Target, a putative ArsR-family transcriptional regulator from Candidatus Nitrososphaera gargensis (possibly one domain of it): MKKLQSSSTNSLRIIVSQAWPREDEMLIDRANNGVKISSLVGHNTILPTNVIENIMQRINELISKGIFERKMMEWVSVALFIADSQEATIAFPNTKREVDMNTMFVWEDPMFCEWCSDYFEYMWKDSKPLA

Starting binder, a 93-residue minibinder: GIREDMEKNVKEANKILKKLREVDPDDDEKIGELYEQFAQTMKKLGKLENQAKEEGQTELYKEVTKHIFNSIGEFLRIDIGFHKYKAEKKRNN

In silico complex, binder last:
């Protein structure tokens, strides 16, 4: 999947309805390679806590270094991924409030990226830090 | 064909967006229904986009892409409006 694997070199701004361990491991890898991560997660994200403790510690280390920032919003309407302000991906949740990866739209169009960036920044400014 | 299906789903997307602009912003259930309908309509247009590309119908592919692009842009604007409304309502409580 081109969008998540290799596209970002400077920054990755993300909105997700669920924070899956595999996705978090990928974000940690990108952050360890110098990509600044701004991650916005939904309030109702629920994962088994014992599975994520190691991941949370690693994320907290990156937060202390200023390369990873995670906030929470009350609800997520779309999943959004913005790489380097040059490529944006939108995905819509299904009826189970899960992101349906088969309805992902990826564009490098400057206007689309600007709309996605404006949307992200609007949601980000009023969101609460996640612990 | 692809063009007829595209036109049908664009009309449906526009109907959904119109309903979203008119719905009571406190009617969370209706908003959720409309969001699901919009997502399903975008999924159908995405399939048509891929089909047009696979069949080498370059101009139709561009048309479908443009409609998806414009519909999503309008949806994001509407969604910001709902988030603004709920943030202001929460602050006033």
């Amino acid at each position: 999947m081109k969008k998540l694997q290799s596209s970002s070199t400077n920054s990755l701004r993300i909105i997700v309805s669920q924070a899956w361990p595999r996705e978090d491991e990928m974000l940690i890898d990108r952050a360890n390679n110098g990509v600044k991560i701004s991650s916005l997660v939904g309030h109702n994200t629920i994962l088994p806590t014992n599975v994520i403790e190691n991941i949370m510690q690693r994320i907290n280390e990156l937060i202390s270094k200023g390369i990873f920032e995670r906030k929470m919003m009350e609800w997520v309407s779309v999943a959004l991924f913005i790489a380097d302000s040059q490529e944006a991906t939108i995905a819509f949740p299904n009826t189970k409030r899960e992101v349906d990866m088969n309805t992902m739209f990826v564009w490098e169009d400057p206007m689309f990226c600007e709309w996605c960036s404006d949307y992200f920044e609007y949601m980000w400014k009023d969101s609460k830090p996640l612990a | 064909g692809i063009r007829e299906d595209m036109e049908k789903n664009v009309k449906e997307a526009n109907k959904i967006l119109k309903k979203l602009r008119e719905v009571d912003p406190d009617d969370d259930e209706k908003i959720g229904e409309l969001y699901e309908q919009f997502a399903q309509t975008m999924k159908k247009l995405g399939k048509l986009e891929n089909q047009a590309k696979e069949e080498g119908q370059t101009e139709l592919y561009k048309e479908v892409t443009k409609h998806i692009f414009n519909s999503i842009g309008e949806f994001l604007r509407i969604d910001i409006g709902f988030h603004k409304y709920k943030a202001e309502k929460k602050r006033n409580n």

The site combines target helix residues M111, F112, W115, C116, D118, Y119, Y122, M123 and D126, strand residues I90, F105 and W107, and loop residues W75, S77, V78, F92, P93, N94, D100, N102, T103 and D109. It is rich in aromatic side chains, with acidic residues at D100, D109, D118 and D126.

The starting binder meets it with its second and third helices. On helix 2, F38, A39 and M42 pack on the target's F92, while Y35, E36 and K43 touch S77, T95 and T103. On helix 3, I68, F69, I72, F75 and L76 form a mostly nonpolar stripe against target residues including F92, W107, F112 and Y119. Further along, D79 hydrogen-bonds to S77 and Y119, H83 reaches W75, S77 and M123, and K90 forms a salt bridge with E74.

Every structure and every binding outcome described here is computed; none has been measured. Each step is compared with the baseline, the best predicted design so far.

## Step 1: E49S/L76W

The pair E49S/L76W is computed to be strongly unfavorable, so the baseline stays. Position 49, on helix 2, has no steady target contact before or after. On helix 3, L76 packs on the target's I90 and Y119; W76 keeps both and adds L80, W115 and C116. The contact list therefore doesn't explain the loss. One inference is that the larger tryptophan crowds this spot.

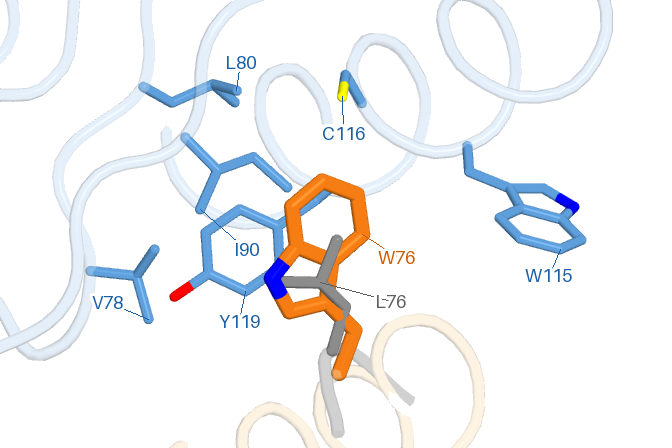
Close-up of L76W, with the old side chain gray, the new one orange, and target residues V78, L80, I90, W115, C116 and Y119 blue. Throughout, dashed lines are the polar contacts of just the one model drawn; the text goes by what most predictions agree on, which may be fewer bonds.

## Step 2: K90I

K90I, near the end of helix 3, makes no clear difference to predicted binding, and the baseline stays. K90 forms a salt bridge with the target's E74 but also lies close to K128, which carries the same charge. I90 has no steady target contact. Losing an attraction and a repulsion together may roughly cancel out.

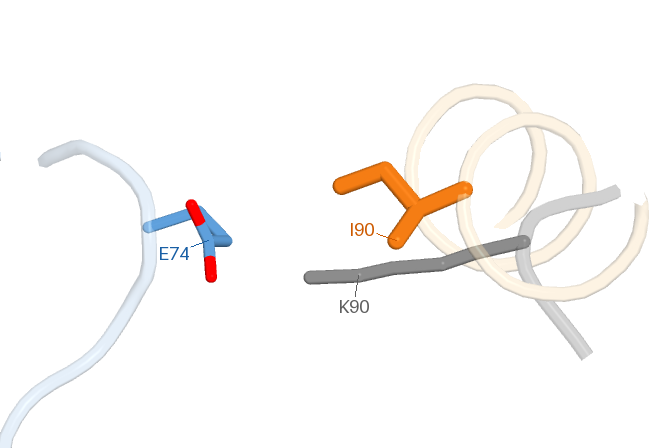
K90I, shown with the target's E74.

## Step 3: E49Y/G73A

Together, E49Y and G73A are expected to hurt binding, and the baseline is kept. Y49 finds no steady target contact, just like E49. G73, on helix 3, only grazes the target's W115, whereas A73 packs on it. Elsewhere, the binder's K86 loses its packing on W75. These small shifts don't clearly account for the result, and the pair can't be separated.

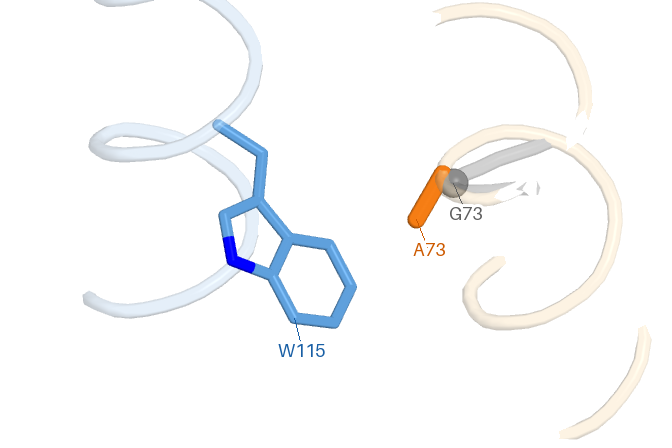
G73A on helix 3, beside the target's W115.

## Step 4: K43R

K43R, on helix 2, leaves predicted binding about level, so the baseline doesn't change. K43 packs on the target's T103. R43 keeps that contact and adds a salt bridge with D100 and a hydrogen bond to the backbone of P93. Arginine's positive charge suits D100, yet the extra polar contacts bring no clear predicted gain.

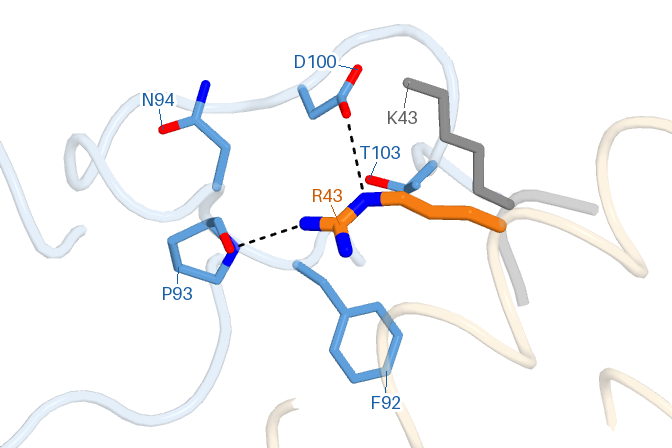
K43R, with target residues F92, P93, N94, D100 and T103.

## Step 5: F69Y/I72V/L76W/D79L

This four-part change, F69Y/I72V/L76W/D79L, is a much poorer predicted binder, and the baseline stands. All four positions lie on helix 3. In the baseline, F69 packs on the target's D109, M111, F112 and W115; I72 on I90, F92, F105 and W107; L76 on I90 and Y119; and D79 hydrogen-bonds to S77 and Y119. The variant's placement on the target is too uncertain to read new contacts, so the loss can't be assigned to any one mutation.

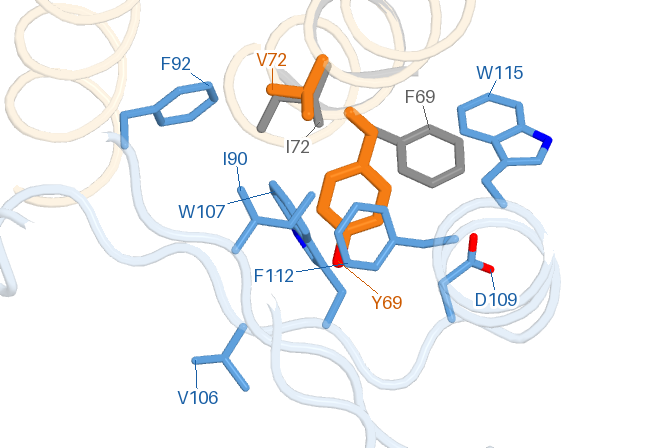
F69Y and I72V, with the variant laid onto the earlier design's pose, near target residues I90, F92, V106, W107, D109, F112 and W115.

## Step 6: E36D/F69Y

The double mutation E36D/F69Y is a better predicted binder and becomes the new baseline. On helix 2, E36 packs on the target's T95; D36 still does, and adds a hydrogen bond to that residue's backbone. On helix 3, Y69 keeps the packing on D109, F112 and W115, gains W107 and loses M111. It also hydrogen-bonds to D109 and to the backbone of F112. Tyrosine probably suits this place because it stays aromatic while adding a polar group, though the two mutations aren't tested apart.

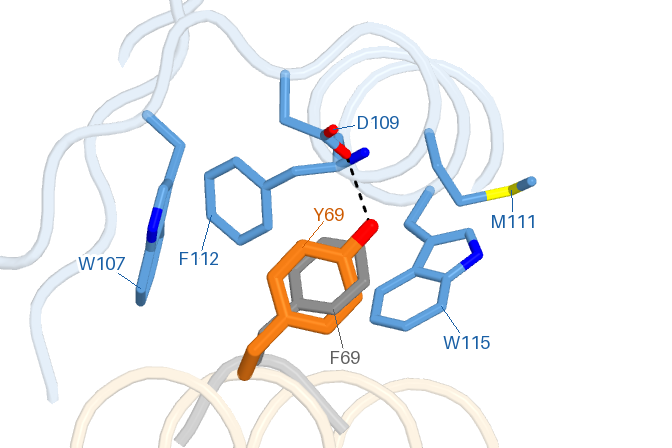
F69Y, with target residues W107, D109, M111, F112 and W115.

## Step 7: H83K

H83K, on helix 3, is predicted neither to strengthen nor to weaken binding appreciably, and the baseline stays. H83 packs on the target's W75 and M123. K83 does the same and adds a hydrogen bond to S77, while D36 loses its packing on T95. The position appears to tolerate a longer, positively charged side chain.

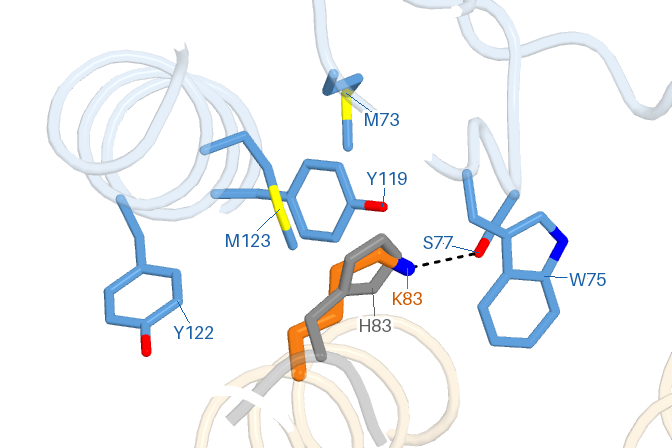
H83K, with target residues M73, W75, S77, Y119, Y122 and M123.

## Step 8: D36A/I72F

D36A with I72F is predicted to weaken binding greatly; the baseline is retained. A36 loses the hydrogen bond to the T95 backbone and only brushes the target's P93 and T95. F72 keeps I72's contacts with I90, F92, F105 and W107 and adds F112. Around them, M42 loses F92 and K43 loses its salt bridge with D100, although H83 gains a hydrogen bond to S77. Alanine's lack of a polar side-chain group may contribute, but the pair leaves the cause open.

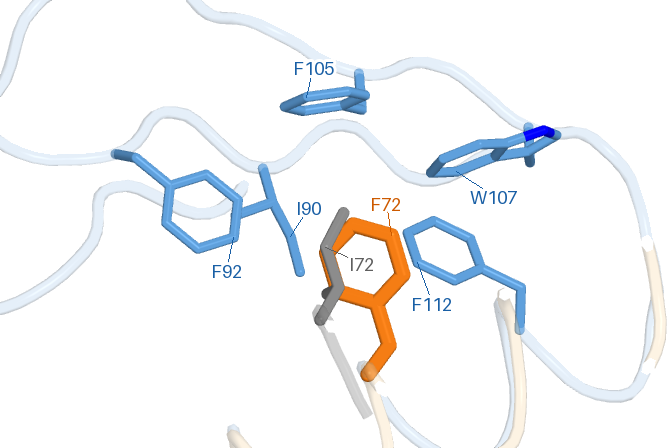
I72F, with target residues I90, F92, F105, W107 and F112.

## Step 9: F38I/I68V/Y69H/D79F

The set F38I/I68V/Y69H/D79F is computed to be highly unfavorable, leaving the baseline in place. F38 packs on the target's F92, I68 on F105 and W107, and Y69 and D79 combine packing with hydrogen bonds, to D109 and F112 and to S77 and Y119 respectively. The model gives no reliable placement for the variant, so its contacts can't be compared. Four changes at contact positions are blamed together, not singly.

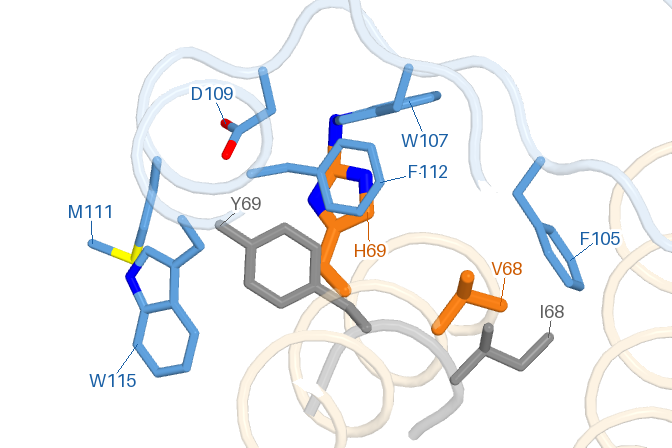
Y69H and I68V, with target residues F105, W107, D109, M111, F112 and W115.

## Step 10: L76P/H83Q

L76P/H83Q is expected to hurt binding badly, and the baseline stays. P76 keeps L76's packing on the target's Y119 but loses I90. Q83 keeps M123 and exchanges packing on W75 for a hydrogen bond to its backbone. Proline generally fits poorly within a helix, which is a plausible reason for the drop, though H83Q isn't tested alone.

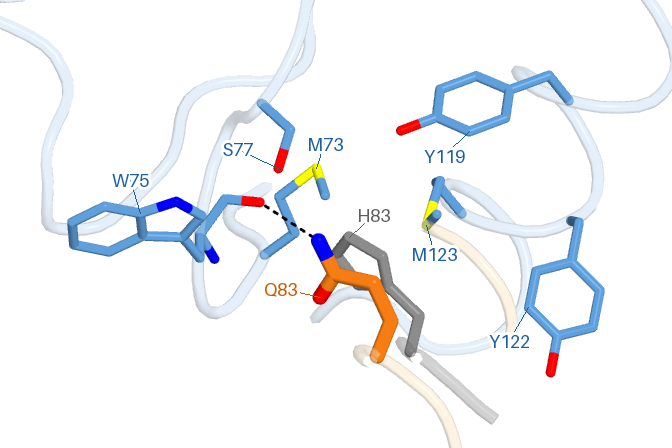
H83Q, with target residues M73, W75, S77, Y119, Y122 and M123.

## Step 11: I68L

Predicted binding is essentially unchanged by I68L, on helix 3, and the baseline carries on. Both I68 and L68 pack on the target's F105 and W107. Nearby, K43 gains packing on N102, while Y69 loses its hydrogen bond to D109. The two side chains are similar in size and equally nonpolar, which likely explains the tie.

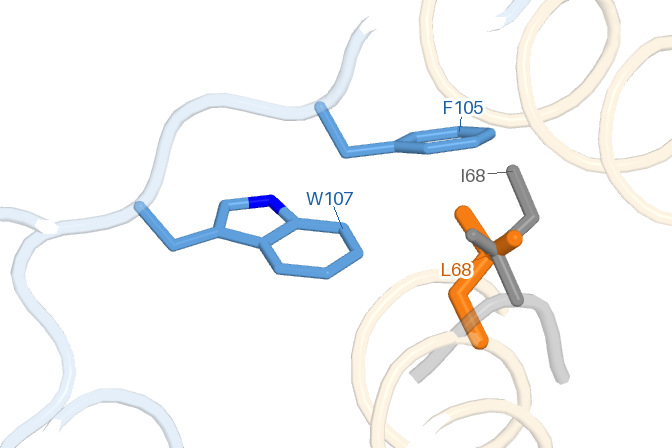
I68L, with target residues F105 and W107.

## Step 12: D36K

D36K, on helix 2, is a poorer predicted binder, so the baseline stays. D36 packs on the target's T95 and hydrogen-bonds to its backbone; K36 merely grazes T95. Three other contacts also vanish: K43's salt bridge with D100, T65's packing on W107 and Y69's hydrogen bond to D109. This mutation is tested alone, so the drop belongs to it. The lost polar contact at T95 is one likely reason.

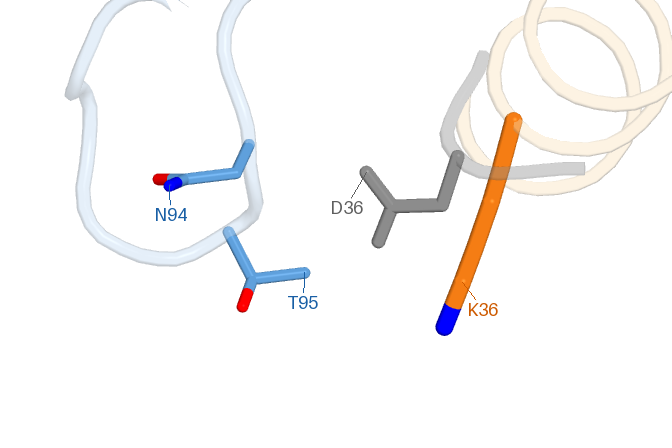
D36K, with target residues N94 and T95.

## Step 13: A39F/I72F/G73W/H83Y

A39F/I72F/G73W/H83Y is a far poorer predicted binder, and the baseline is unchanged. F39 adds the target's V78 to A39's contact with F92. F72 gains F112 but loses F105 and W107. W73 packs on W115, which G73 only grazes, and Y83 trades W75 for E74 and Y122 while keeping M123. D36, F38 and M42 lose packing on T95, F92 and F105. Four larger side chains may be too much bulk for the interface, but no single one can be blamed.

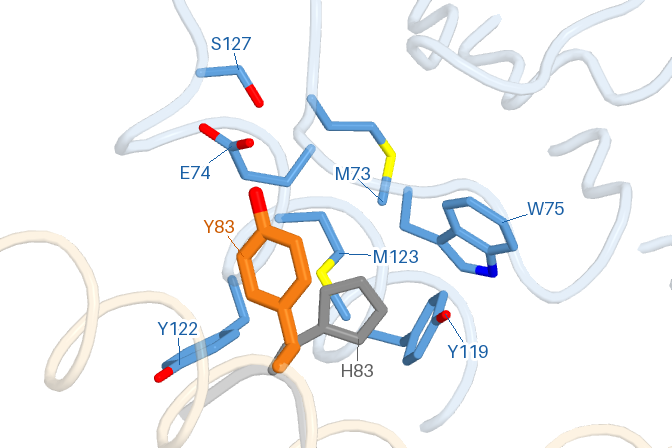
H83Y, with target residues M73, E74, W75, Y119, Y122, M123 and S127.

## Step 14: F82L

F82L, on helix 3, is computed to be neither clearly favorable nor unfavorable; the baseline remains. Both F82 and L82 only skim the target's W75, and D36 loses its packing on T95. With so little contact at this position, a small effect is unsurprising.

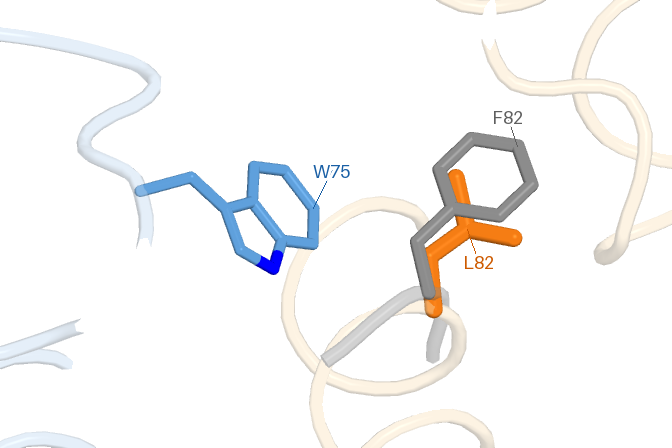
F82L, with the target's W75.

## Step 15: N70F/H83K

N70F/H83K brings no clear predicted change, and the baseline stays. N70, on helix 3, has no steady target contact, while F70 packs on the target's W115. K83 again keeps W75 and M123 and adds a hydrogen bond to S77. The new aromatic contact yields no visible predicted benefit.

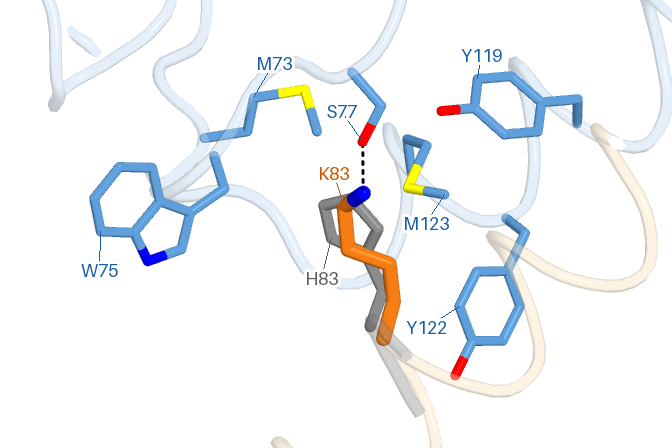
H83K in the N70F/H83K pair, with target residues M73, W75, S77, Y119, Y122 and M123.

## Step 16: G32E

G32E, on helix 2, is predicted to strengthen binding and becomes the new baseline. Neither G32 nor E32 makes a steady target contact, so the contacts don't explain the gain. Since this is the only mutation, the predicted improvement does belong to it.

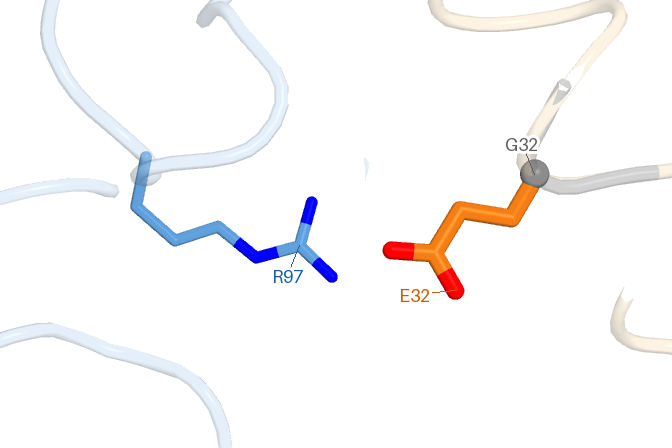
G32E, with the target's R97.

## Step 17: Y35A/K43R/D79E/A87Q

The combination Y35A/K43R/D79E/A87Q is a better predicted binder and replaces the baseline. A35 gives up Y35's packing on the target's S77. R43 leaves D100 and T103, now packing on F92 and N94 and hydrogen-bonding to the backbone of F92 and P93. E79 keeps the hydrogen bond to S77 and the packing on Y119, but not the hydrogen bond to Y119. Q87 gains packing on D126.

Elsewhere, E32 now packs on W75, N50 hydrogen-bonds to the N102 backbone and I72 reaches F112, while D36, M42 and Y69 each lose a contact. The new polar contacts may outweigh those losses, but the gain belongs to the group.

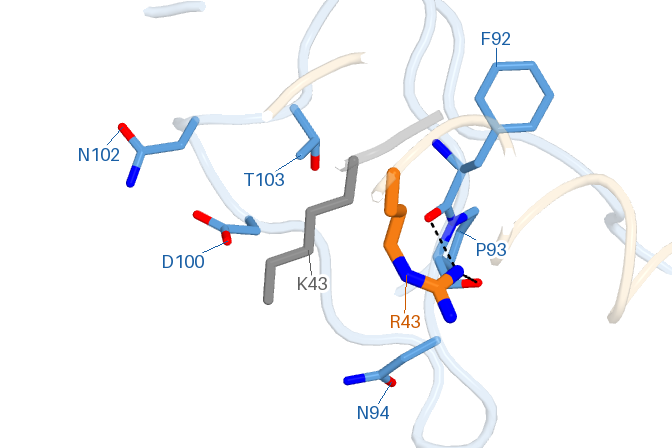
K43R, with target residues F92, P93, N94, D100, N102 and T103.

## Step 18: E32Q/R43K/E79D/Q87A

E32Q/R43K/E79D/Q87A is expected to hurt binding, so the baseline stays. Three of these mutations restore earlier residues. Q32 still packs on the target's W75, and A87 still packs on D126. K43 keeps F92 and gains T103 but loses N94 and both backbone hydrogen bonds. D79 regains the hydrogen bond to Y119. N50 loses its hydrogen bond to N102, and I72 its packing on I90. Fewer polar contacts around R43 may matter, though the group can't be split.

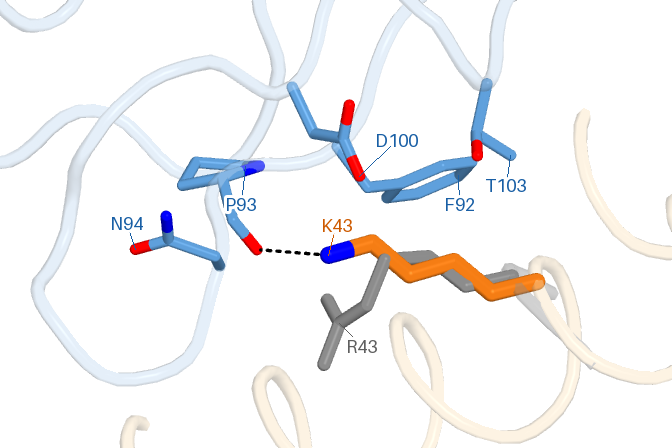
R43K, with target residues F92, P93, N94, D100 and T103.

## Best predicted design

The design from step 17 is the overall best, computed to be a far better binder than the starting one. It carries G32E, Y35A, E36D, K43R, F69Y, D79E and A87Q: GIREDMEKNVKEANKILKKLREVDPDDDEKIEELADQFAQTMRKLGKLENQAKEEGQTELYKEVTKHIYNSIGEFLRIEIGFHKYKQEKKRNN

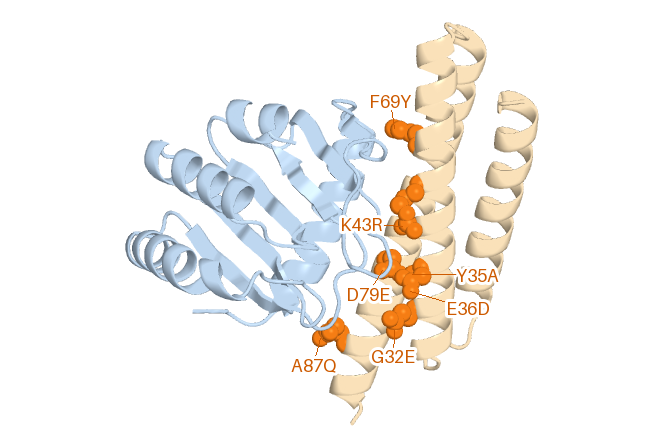
The whole final complex, with the target pale blue, the binder pale orange, and side chains that differ from the start as orange spheres.

## What this target wants from a binder

The predictions favor a nonpolar stripe on helix 3, facing the target's I90, F92, F105, W107 and F112. Isoleucine or leucine serves equally at 68. Isoleucine at 72 and leucine at 76 are the safest choices: every variant containing a replacement there fares far worse, though always alongside other mutations. On helix 2, F38, A39 and M42 cover F92, and the sets that alter 38 or 39 also do much worse.

Polar groups belong around that stripe. Tyrosine at 69 can both pack on the aromatic residues and hydrogen-bond to D109. Aspartate at 36 is favored over lysine, and glutamate at 32 over glycine, although the contacts don't explain the latter. Arginine at 43 is neutral alone but part of the better group in step 17, as are glutamate at 79 and glutamine at 87. Position 83 accepts histidine or lysine.

What to avoid, on these predictions, is tryptophan or proline at 76, phenylalanine at 72, a positive charge at 36, and several bulky replacements at once. Added contact alone is a poor guide: W76 and F72 both touch more of the target in some models, yet appear only in designs predicted to bind far less well.